# Mutating a nanobody against a PadR family regulator

The target is a PadR family transcriptional regulator from *Peribacillus*: MEDKLNQLKRAMKRTVFADVKFTDKQKTAIKQRLVQAKESDEEVMIAIFRILQEDQSGYQIMSSLIRRGIEKFTEQEGILYTMLHDLEQRGFIEAKWEQTEKKSYCLSNKGRRMLAKSESKQNAGSYILQTVLEG

The starting nanobody, numbered sequentially along its chain: EVQLLESGGGEVQPGGSLRLSCAASGFTVSSSPMSWYRQAPGKQREWVSVILTSGETYYAESVKGRFTISRDNAKNTLYLQMSSLRAEDTAVYYCARILLLYLLRYSPSWGQGTLVTVKP

Here is the predicted structure of the unmutated complex.
Amino acid sequence: MEDKLNQLKRAMKRTVFADVKFTDKQKTAIKQRLVQAKESDEEVMIAIFRILQEDQSGYQIMSSLIRRGIEKFTEQEGILYTMLHDLEQRGFIEAKWEQTEKKSYCLSNKGRRMLAKSESKQNAGSYILQTVLEG
Amino acid sequence: EVQLLESGGGEVQPGGSLRLSCAASGFTVSSSPMSWYRQAPGKQREWVSVILTSGETYYAESVKGRFTISRDNAKNTLYLQMSSLRAEDTAVYYCARILLLYLLRYSPSWGQGTLVTVKP
């Protein structure tokens, strides 16, 4: 507990958001999330890319993440859909409709090349996350 | 200043309907993904529905087919149309602005939410 609290204090000092003004409630929520985080953003991103080598519905993506021990989106499924939409807008994944109301996702050619390149890196998840954030 | 103000809750019989509203100021509701959450007594807050900037909508399985999320850009307002209400839908309902930065989820206004009670 105390080591995670110290990590939180260091993260708050070094965060790129140091100049962004937050309310006390927002600061508390950020600290709670950092202390309680179980999966890194790198771990989540590489898992999503690996899952999307095949066509997957949002439900199938959720199920696969849970099977991999990733619970980040449990009770927060709207965040997953938001992330998938952003990845689609950035050109890393493609969406298609298999039926009138059933949407599925897979890696685009750009996403597949990036995943393939990442597998030669010491930290594939970090490579993917940085590349996605850079656009 | 960004604010979100929920309204439209109340008491309703099982099978009844309600429409919740979330008036936004300080940003345009179409410029961010917008979501509804709910918290029943003694439970953690859970996601209900999201509308993306594209207009695509998604729903928690427990409400799919019964709830409809929408927005009115002219009124800068998010809506949740609830029908076929059940006792398990009793909760305080909150709207939220969804920010893409996963390390920091930021909603500048949660309000106090709006209570929906489905009478037994």

All structures and binding changes here are computed predictions, not laboratory measurements.

## Tyr102Glu, Leu104Tyr, Tyr106Gln

What happens with glutamate in place of Tyr102, tyrosine in place of Leu104 and glutamine in place of Tyr106, in the binder's CDR3 loop?

Predicted affinity is lower, so the starting design remains the template, the best so far. Tyr102 originally rests against target Met83, but the variant cannot be placed reliably, leaving the cause uncertain.

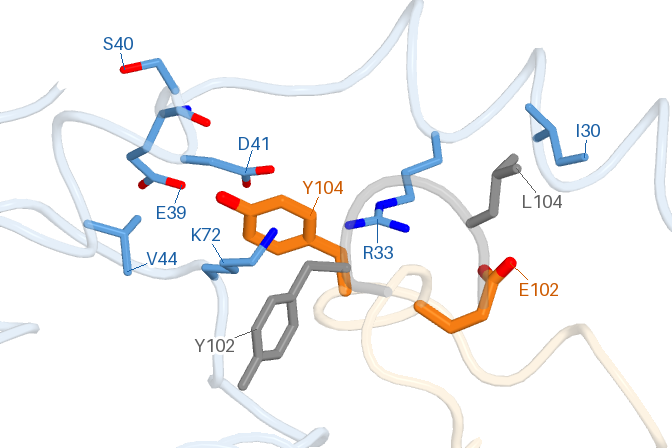
Leu104Tyr and Tyr102Glu overlaid on the earlier pose, with old side chains gray, new ones orange and target residues, including Asp41 and Lys72, blue. Each close-up shows one of several predicted models, with close polar atoms joined by dashes; some don't hold up in repeat predictions, and the text doesn't count them.

## Leu104Gly

Does glycine in place of Leu104 matter?

Predicted affinity is about the same, and the template stays. Leucine has no consistent partner here, and glycine, in a shifted pose, only grazes the target.

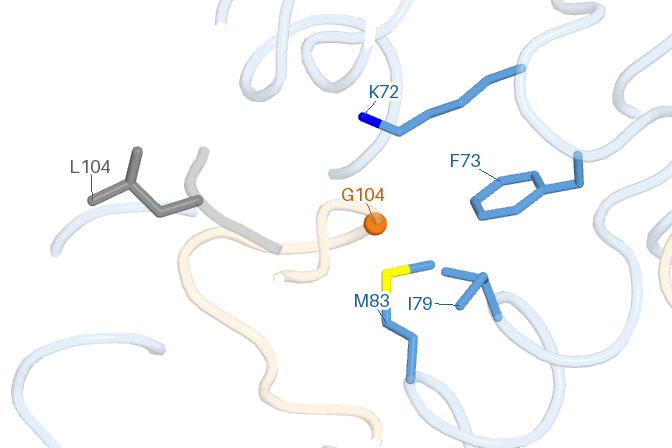
Leu104Gly on the new pose, near target Lys72, Phe73, Ile79 and Met83.

## Tyr58His

What does histidine in place of Tyr58 do in CDR2?

The predicted effect is positive, and this becomes the template. The smaller ring still meets target Tyr81 but loses the hydrogen bond to target Tyr105. The pose shifts, adding packing elsewhere, including binder Glu56 against target Lys103, which may explain the gain.

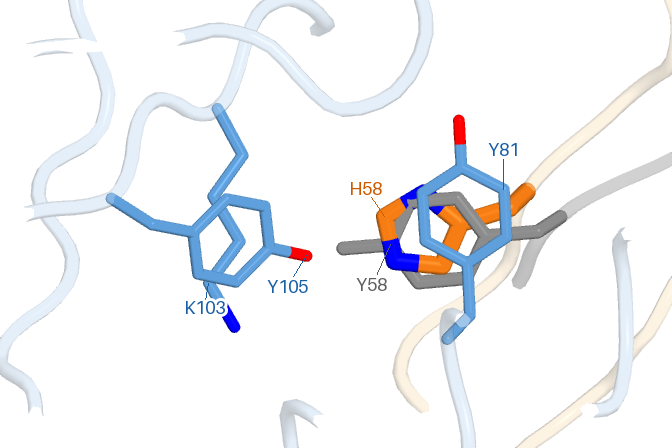
Tyr58His beside target Tyr81, Lys103 and Tyr105.

## Leu52Ile, Leu101Pro, Leu103Gly

How does the binder fare with isoleucine in place of Leu52, proline in place of Leu101 and glycine in place of Leu103?

This trial is a predicted loss. Ile52 adds target Thr82 to its His85 contact, but Pro101 lets go of target Ile30. Gly103 trades leucine's packing against target Met45, Asp86, Val132 and Leu133 for a backbone hydrogen bond to Asp41. Lost hydrophobic contact plausibly contributes.

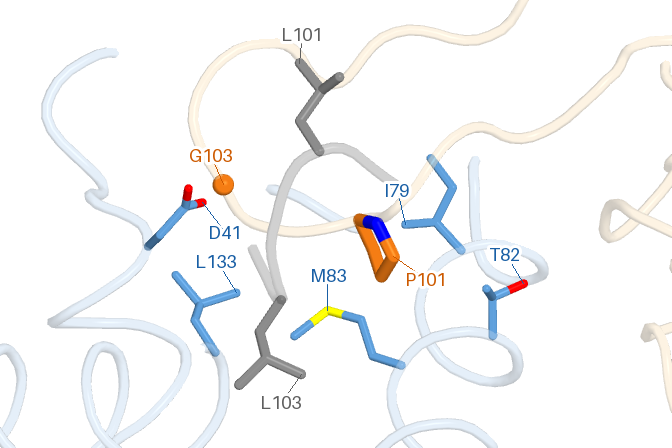
Leu103Gly and Leu101Pro on the new pose, near target Asp41, Met83 and Leu133.

## Leu103Met, Arg105Ile

What about methionine in place of Leu103 and isoleucine in place of Arg105, both in CDR3?

The pair is predicted to destabilize the complex. Methionine still packs broadly, but isoleucine cannot keep arginine's salt bridge to target Asp41, a possible cause that this trial does not isolate.

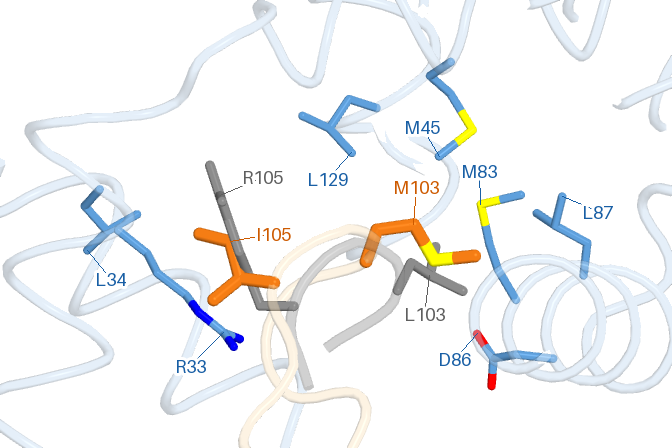
Leu103Met and Arg105Ile with target Arg33, Leu34, Met45 and Met83.

## Leu52Ile, Leu103Gly, Tyr106Pro

What follows from isoleucine in place of Leu52, glycine in place of Leu103 and proline in place of Tyr106?

Predicted affinity is far lower, and no dependable pose emerges. The template's Tyr106 hydrogen-bonds to target Gln76 and lies against Ile79. Removing both it and Leu103 may leave CDR3 poorly anchored.

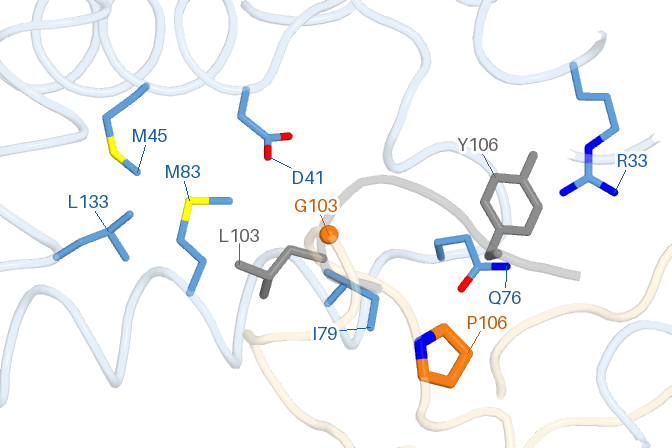
Leu103Gly and Tyr106Pro with target Met45, Gln76, Ile79 and Leu133.

## Leu103Val

How does valine in place of Leu103 compare?

The predicted effect is neutral, so the template is unchanged. The shorter side chain loses target Asp86 but keeps Met45, Val132 and Leu133, suggesting that the hydrophobic contacts suffice.

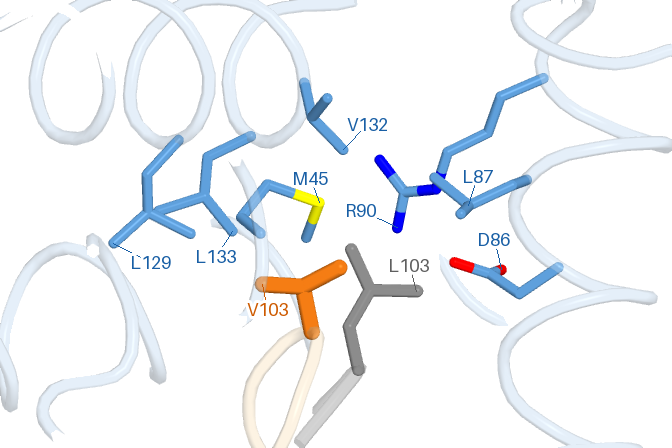
Leu103Val among target Met45, Asp86, Val132 and Leu133.

## Leu99Val, Leu101Ile, Leu103Val

What if CDR3 has valine in place of Leu99, isoleucine in place of Leu101 and valine in place of Leu103?

Predicted affinity is higher, and all three join the template. The binder shifts, positions 99 and 101 release target Phe17 and Ile30, and Val103 keeps only target Leu133. These thinner contacts do not explain the gain.

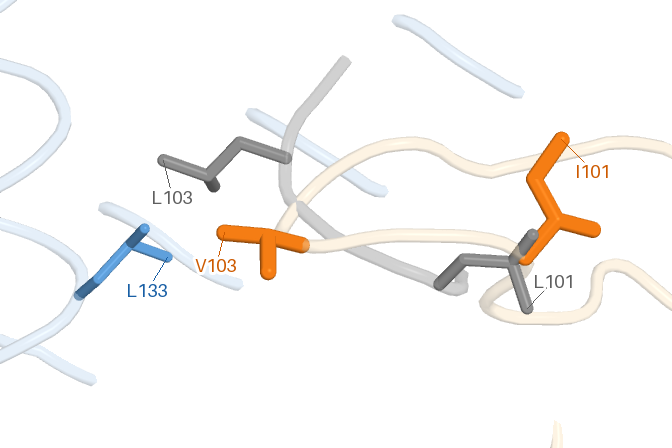
Leu103Val and Leu101Ile on the new pose, with target Leu133.

## Ser107Glu, Pro108Leu

What comes of glutamate in place of Ser107 and leucine in place of Pro108, late in CDR3?

Together they are predicted to stabilize the complex, and both are carried forward. Neither position does more than brush the target, before or after, so the benefit may be indirect. In the shifted pose, binder Val103 gains target Val132, while binder Leu104 moves from Val132 to target Asp41 and Val44.

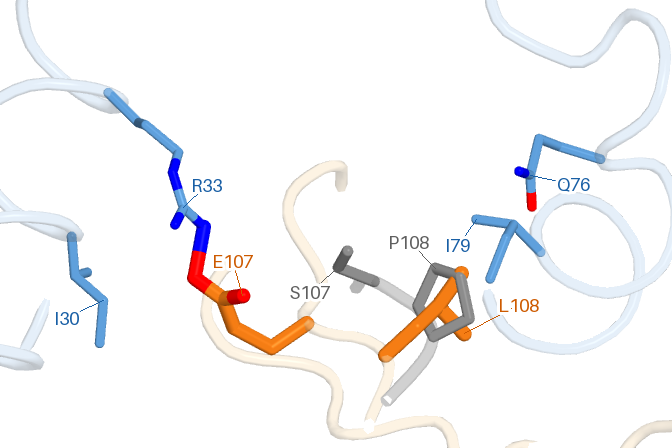
Pro108Leu and Ser107Glu on the new pose, near target Gln76 and Ile79.

## Tyr106Gln

What does glutamine in place of Tyr106 do alone?

The predicted effect is negative. Both side chains touch target Ile79, but framework Tyr37 loses its hydrogen bond and packing with target Gln76. The aromatic ring may help hold that part of the interface together.

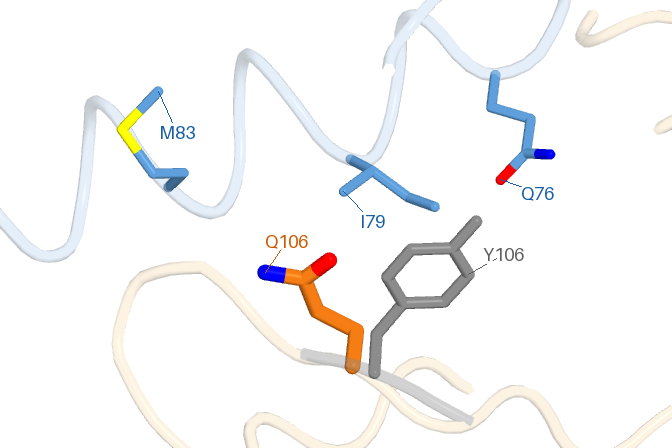
Tyr106Gln beside target Gln76, Ile79 and Met83.

## Ile98Arg

And arginine in place of Ile98, early in CDR3?

The predicted loss is large. Isoleucine sits against target Ile79, whereas the variant has no reliable pose. A long, charged side chain probably fits this nonpolar spot badly.

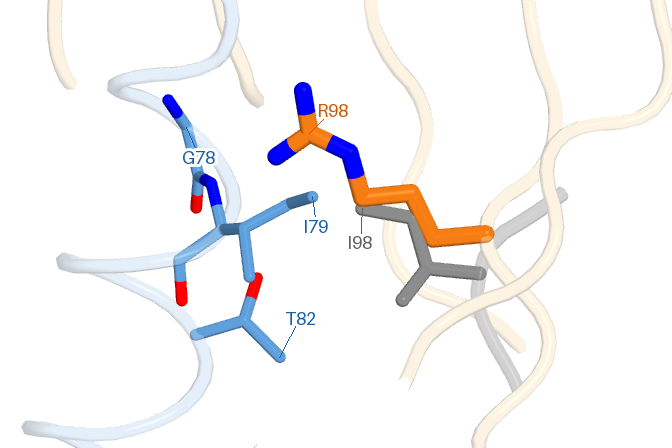
Ile98Arg with target Gly78, Ile79 and Thr82.

## Glu56Gln, Tyr106Val

How does the binder respond to glutamine in place of Glu56 and valine in place of Tyr106?

Predicted affinity is lower. Contacts with target Trp97 and Ile79 persist, but position 56's salt bridge to target Lys103 becomes a hydrogen bond. The lost charge, the lost ring or both could be responsible.

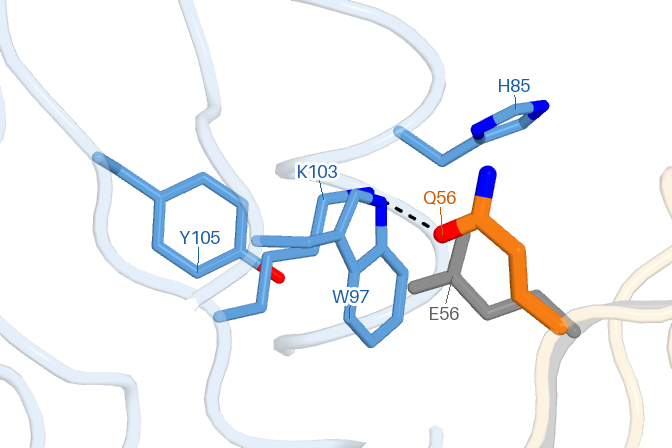
Glu56Gln near target Trp97 and Lys103.

## His58Tyr, Ile101Leu, Val103Leu

What if the binder regains tyrosine in place of His58, leucine in place of Ile101 and leucine in place of Val103?

The reversions bring a predicted loss. Tyr58 adds hydrogen bonds to target Lys103 and Tyr105, binder Leu103 swaps target Leu133 for Met45 and Leu87, and position 101 still lacks a steady partner. The contacts offer no clear reason.

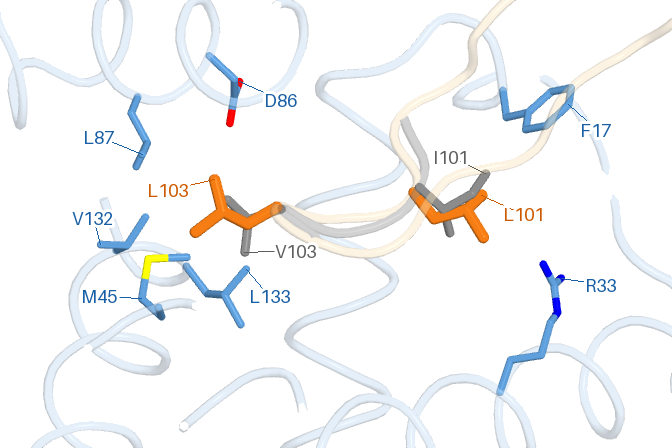
Val103Leu and Ile101Leu with target Met45, Leu87, Val132 and Leu133.

## Val103Lys

What is the effect of lysine in place of the binder's Val103?

This mutation is predicted to destabilize the complex. Lysine keeps target Leu133 but loses Val132, the pose shifts, and binder Tyr37 no longer hydrogen-bonds to target Gln76. Charge seems ill suited to this hydrophobic patch.

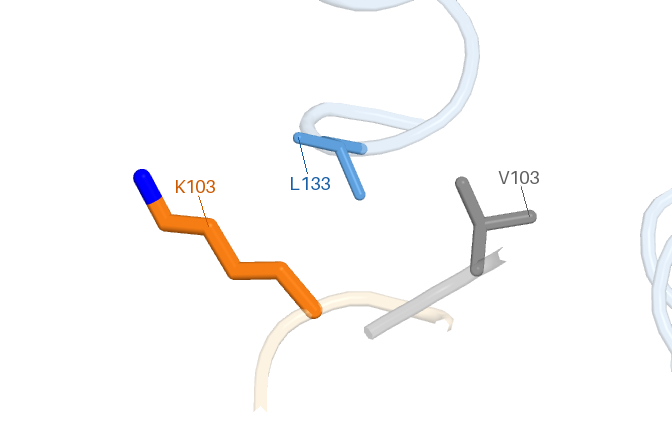
Val103Lys on the new pose, beside target Leu133.

## Ser54Arg, Tyr102Gly, Arg105Tyr

What happens with arginine in place of Ser54, glycine in place of Tyr102 and tyrosine in place of Arg105?

The predicted effect is negative. In CDR2, Arg54 engages target His85 and Gln89, where serine only skims His85. However, Gly102 loses most contact with target Leu133, and binder Tyr105 replaces the salt bridge to target Asp41 with a hydrogen bond and packing. These losses may outweigh the additions.

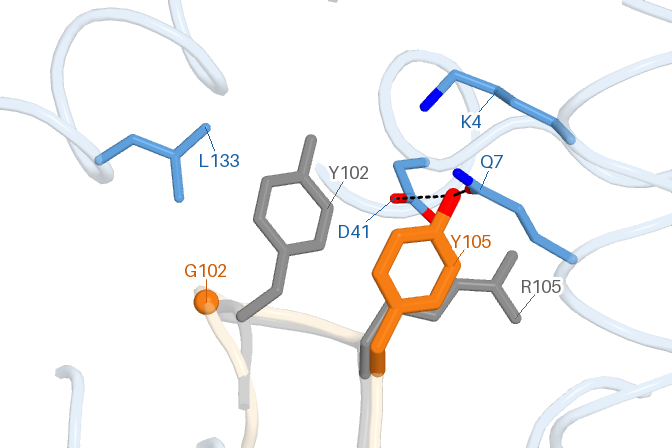
Arg105Tyr and Tyr102Gly on the new pose, with target Asp41 and Leu133.

## What does this target want from a binder?

The best design carries His58, Val99, Ile101, Val103, Glu107 and Leu108, and its predicted affinity is far higher than at the start: EVQLLESGGGEVQPGGSLRLSCAASGFTVSSSPMSWYRQAPGKQREWVSVILTSGETHYAESVKGRFTISRDNAKNTLYLQMSSLRAEDTAVYYCARIVLIYVLRYELSWGQGTLVTVKP

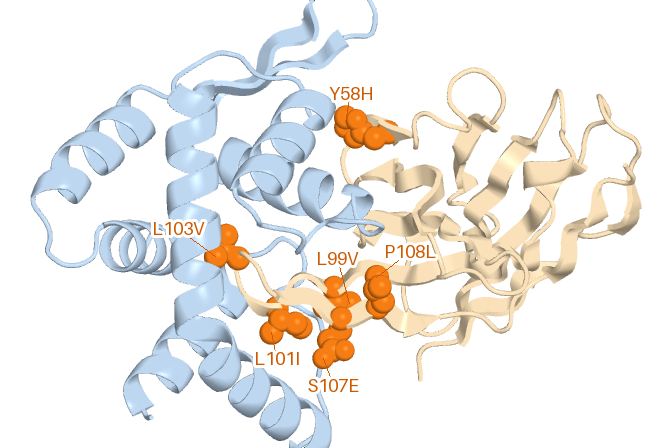
The final complex, with the target pale blue, the binder pale orange and mutated side chains as orange spheres.

The predictions favor hydrophobic and aromatic side chains against the target's helices: binder Ile98 and Tyr106 on Ile79, framework Trp47 on Gly78 and Tyr81, and a compact nonpolar residue such as valine at 103 on Val132 and Leu133. Binder Leu104, dispensable early, ends up packed against target Val44, Met45 and Met83. At binder position 58, histidine is preferred to tyrosine.

They also favor keeping the polar links from binder Tyr37, Glu56 and Arg105 to target Gln76, Lys103 and Asp41, respectively, although none is tested alone.

They disfavor positive charge at binder positions 98 and 103, and glutamine at 106. Combinations putting glycine at 102 or 103, or proline at 101 or 106, also fare poorly. Extra contacts alone do not ensure a predicted gain.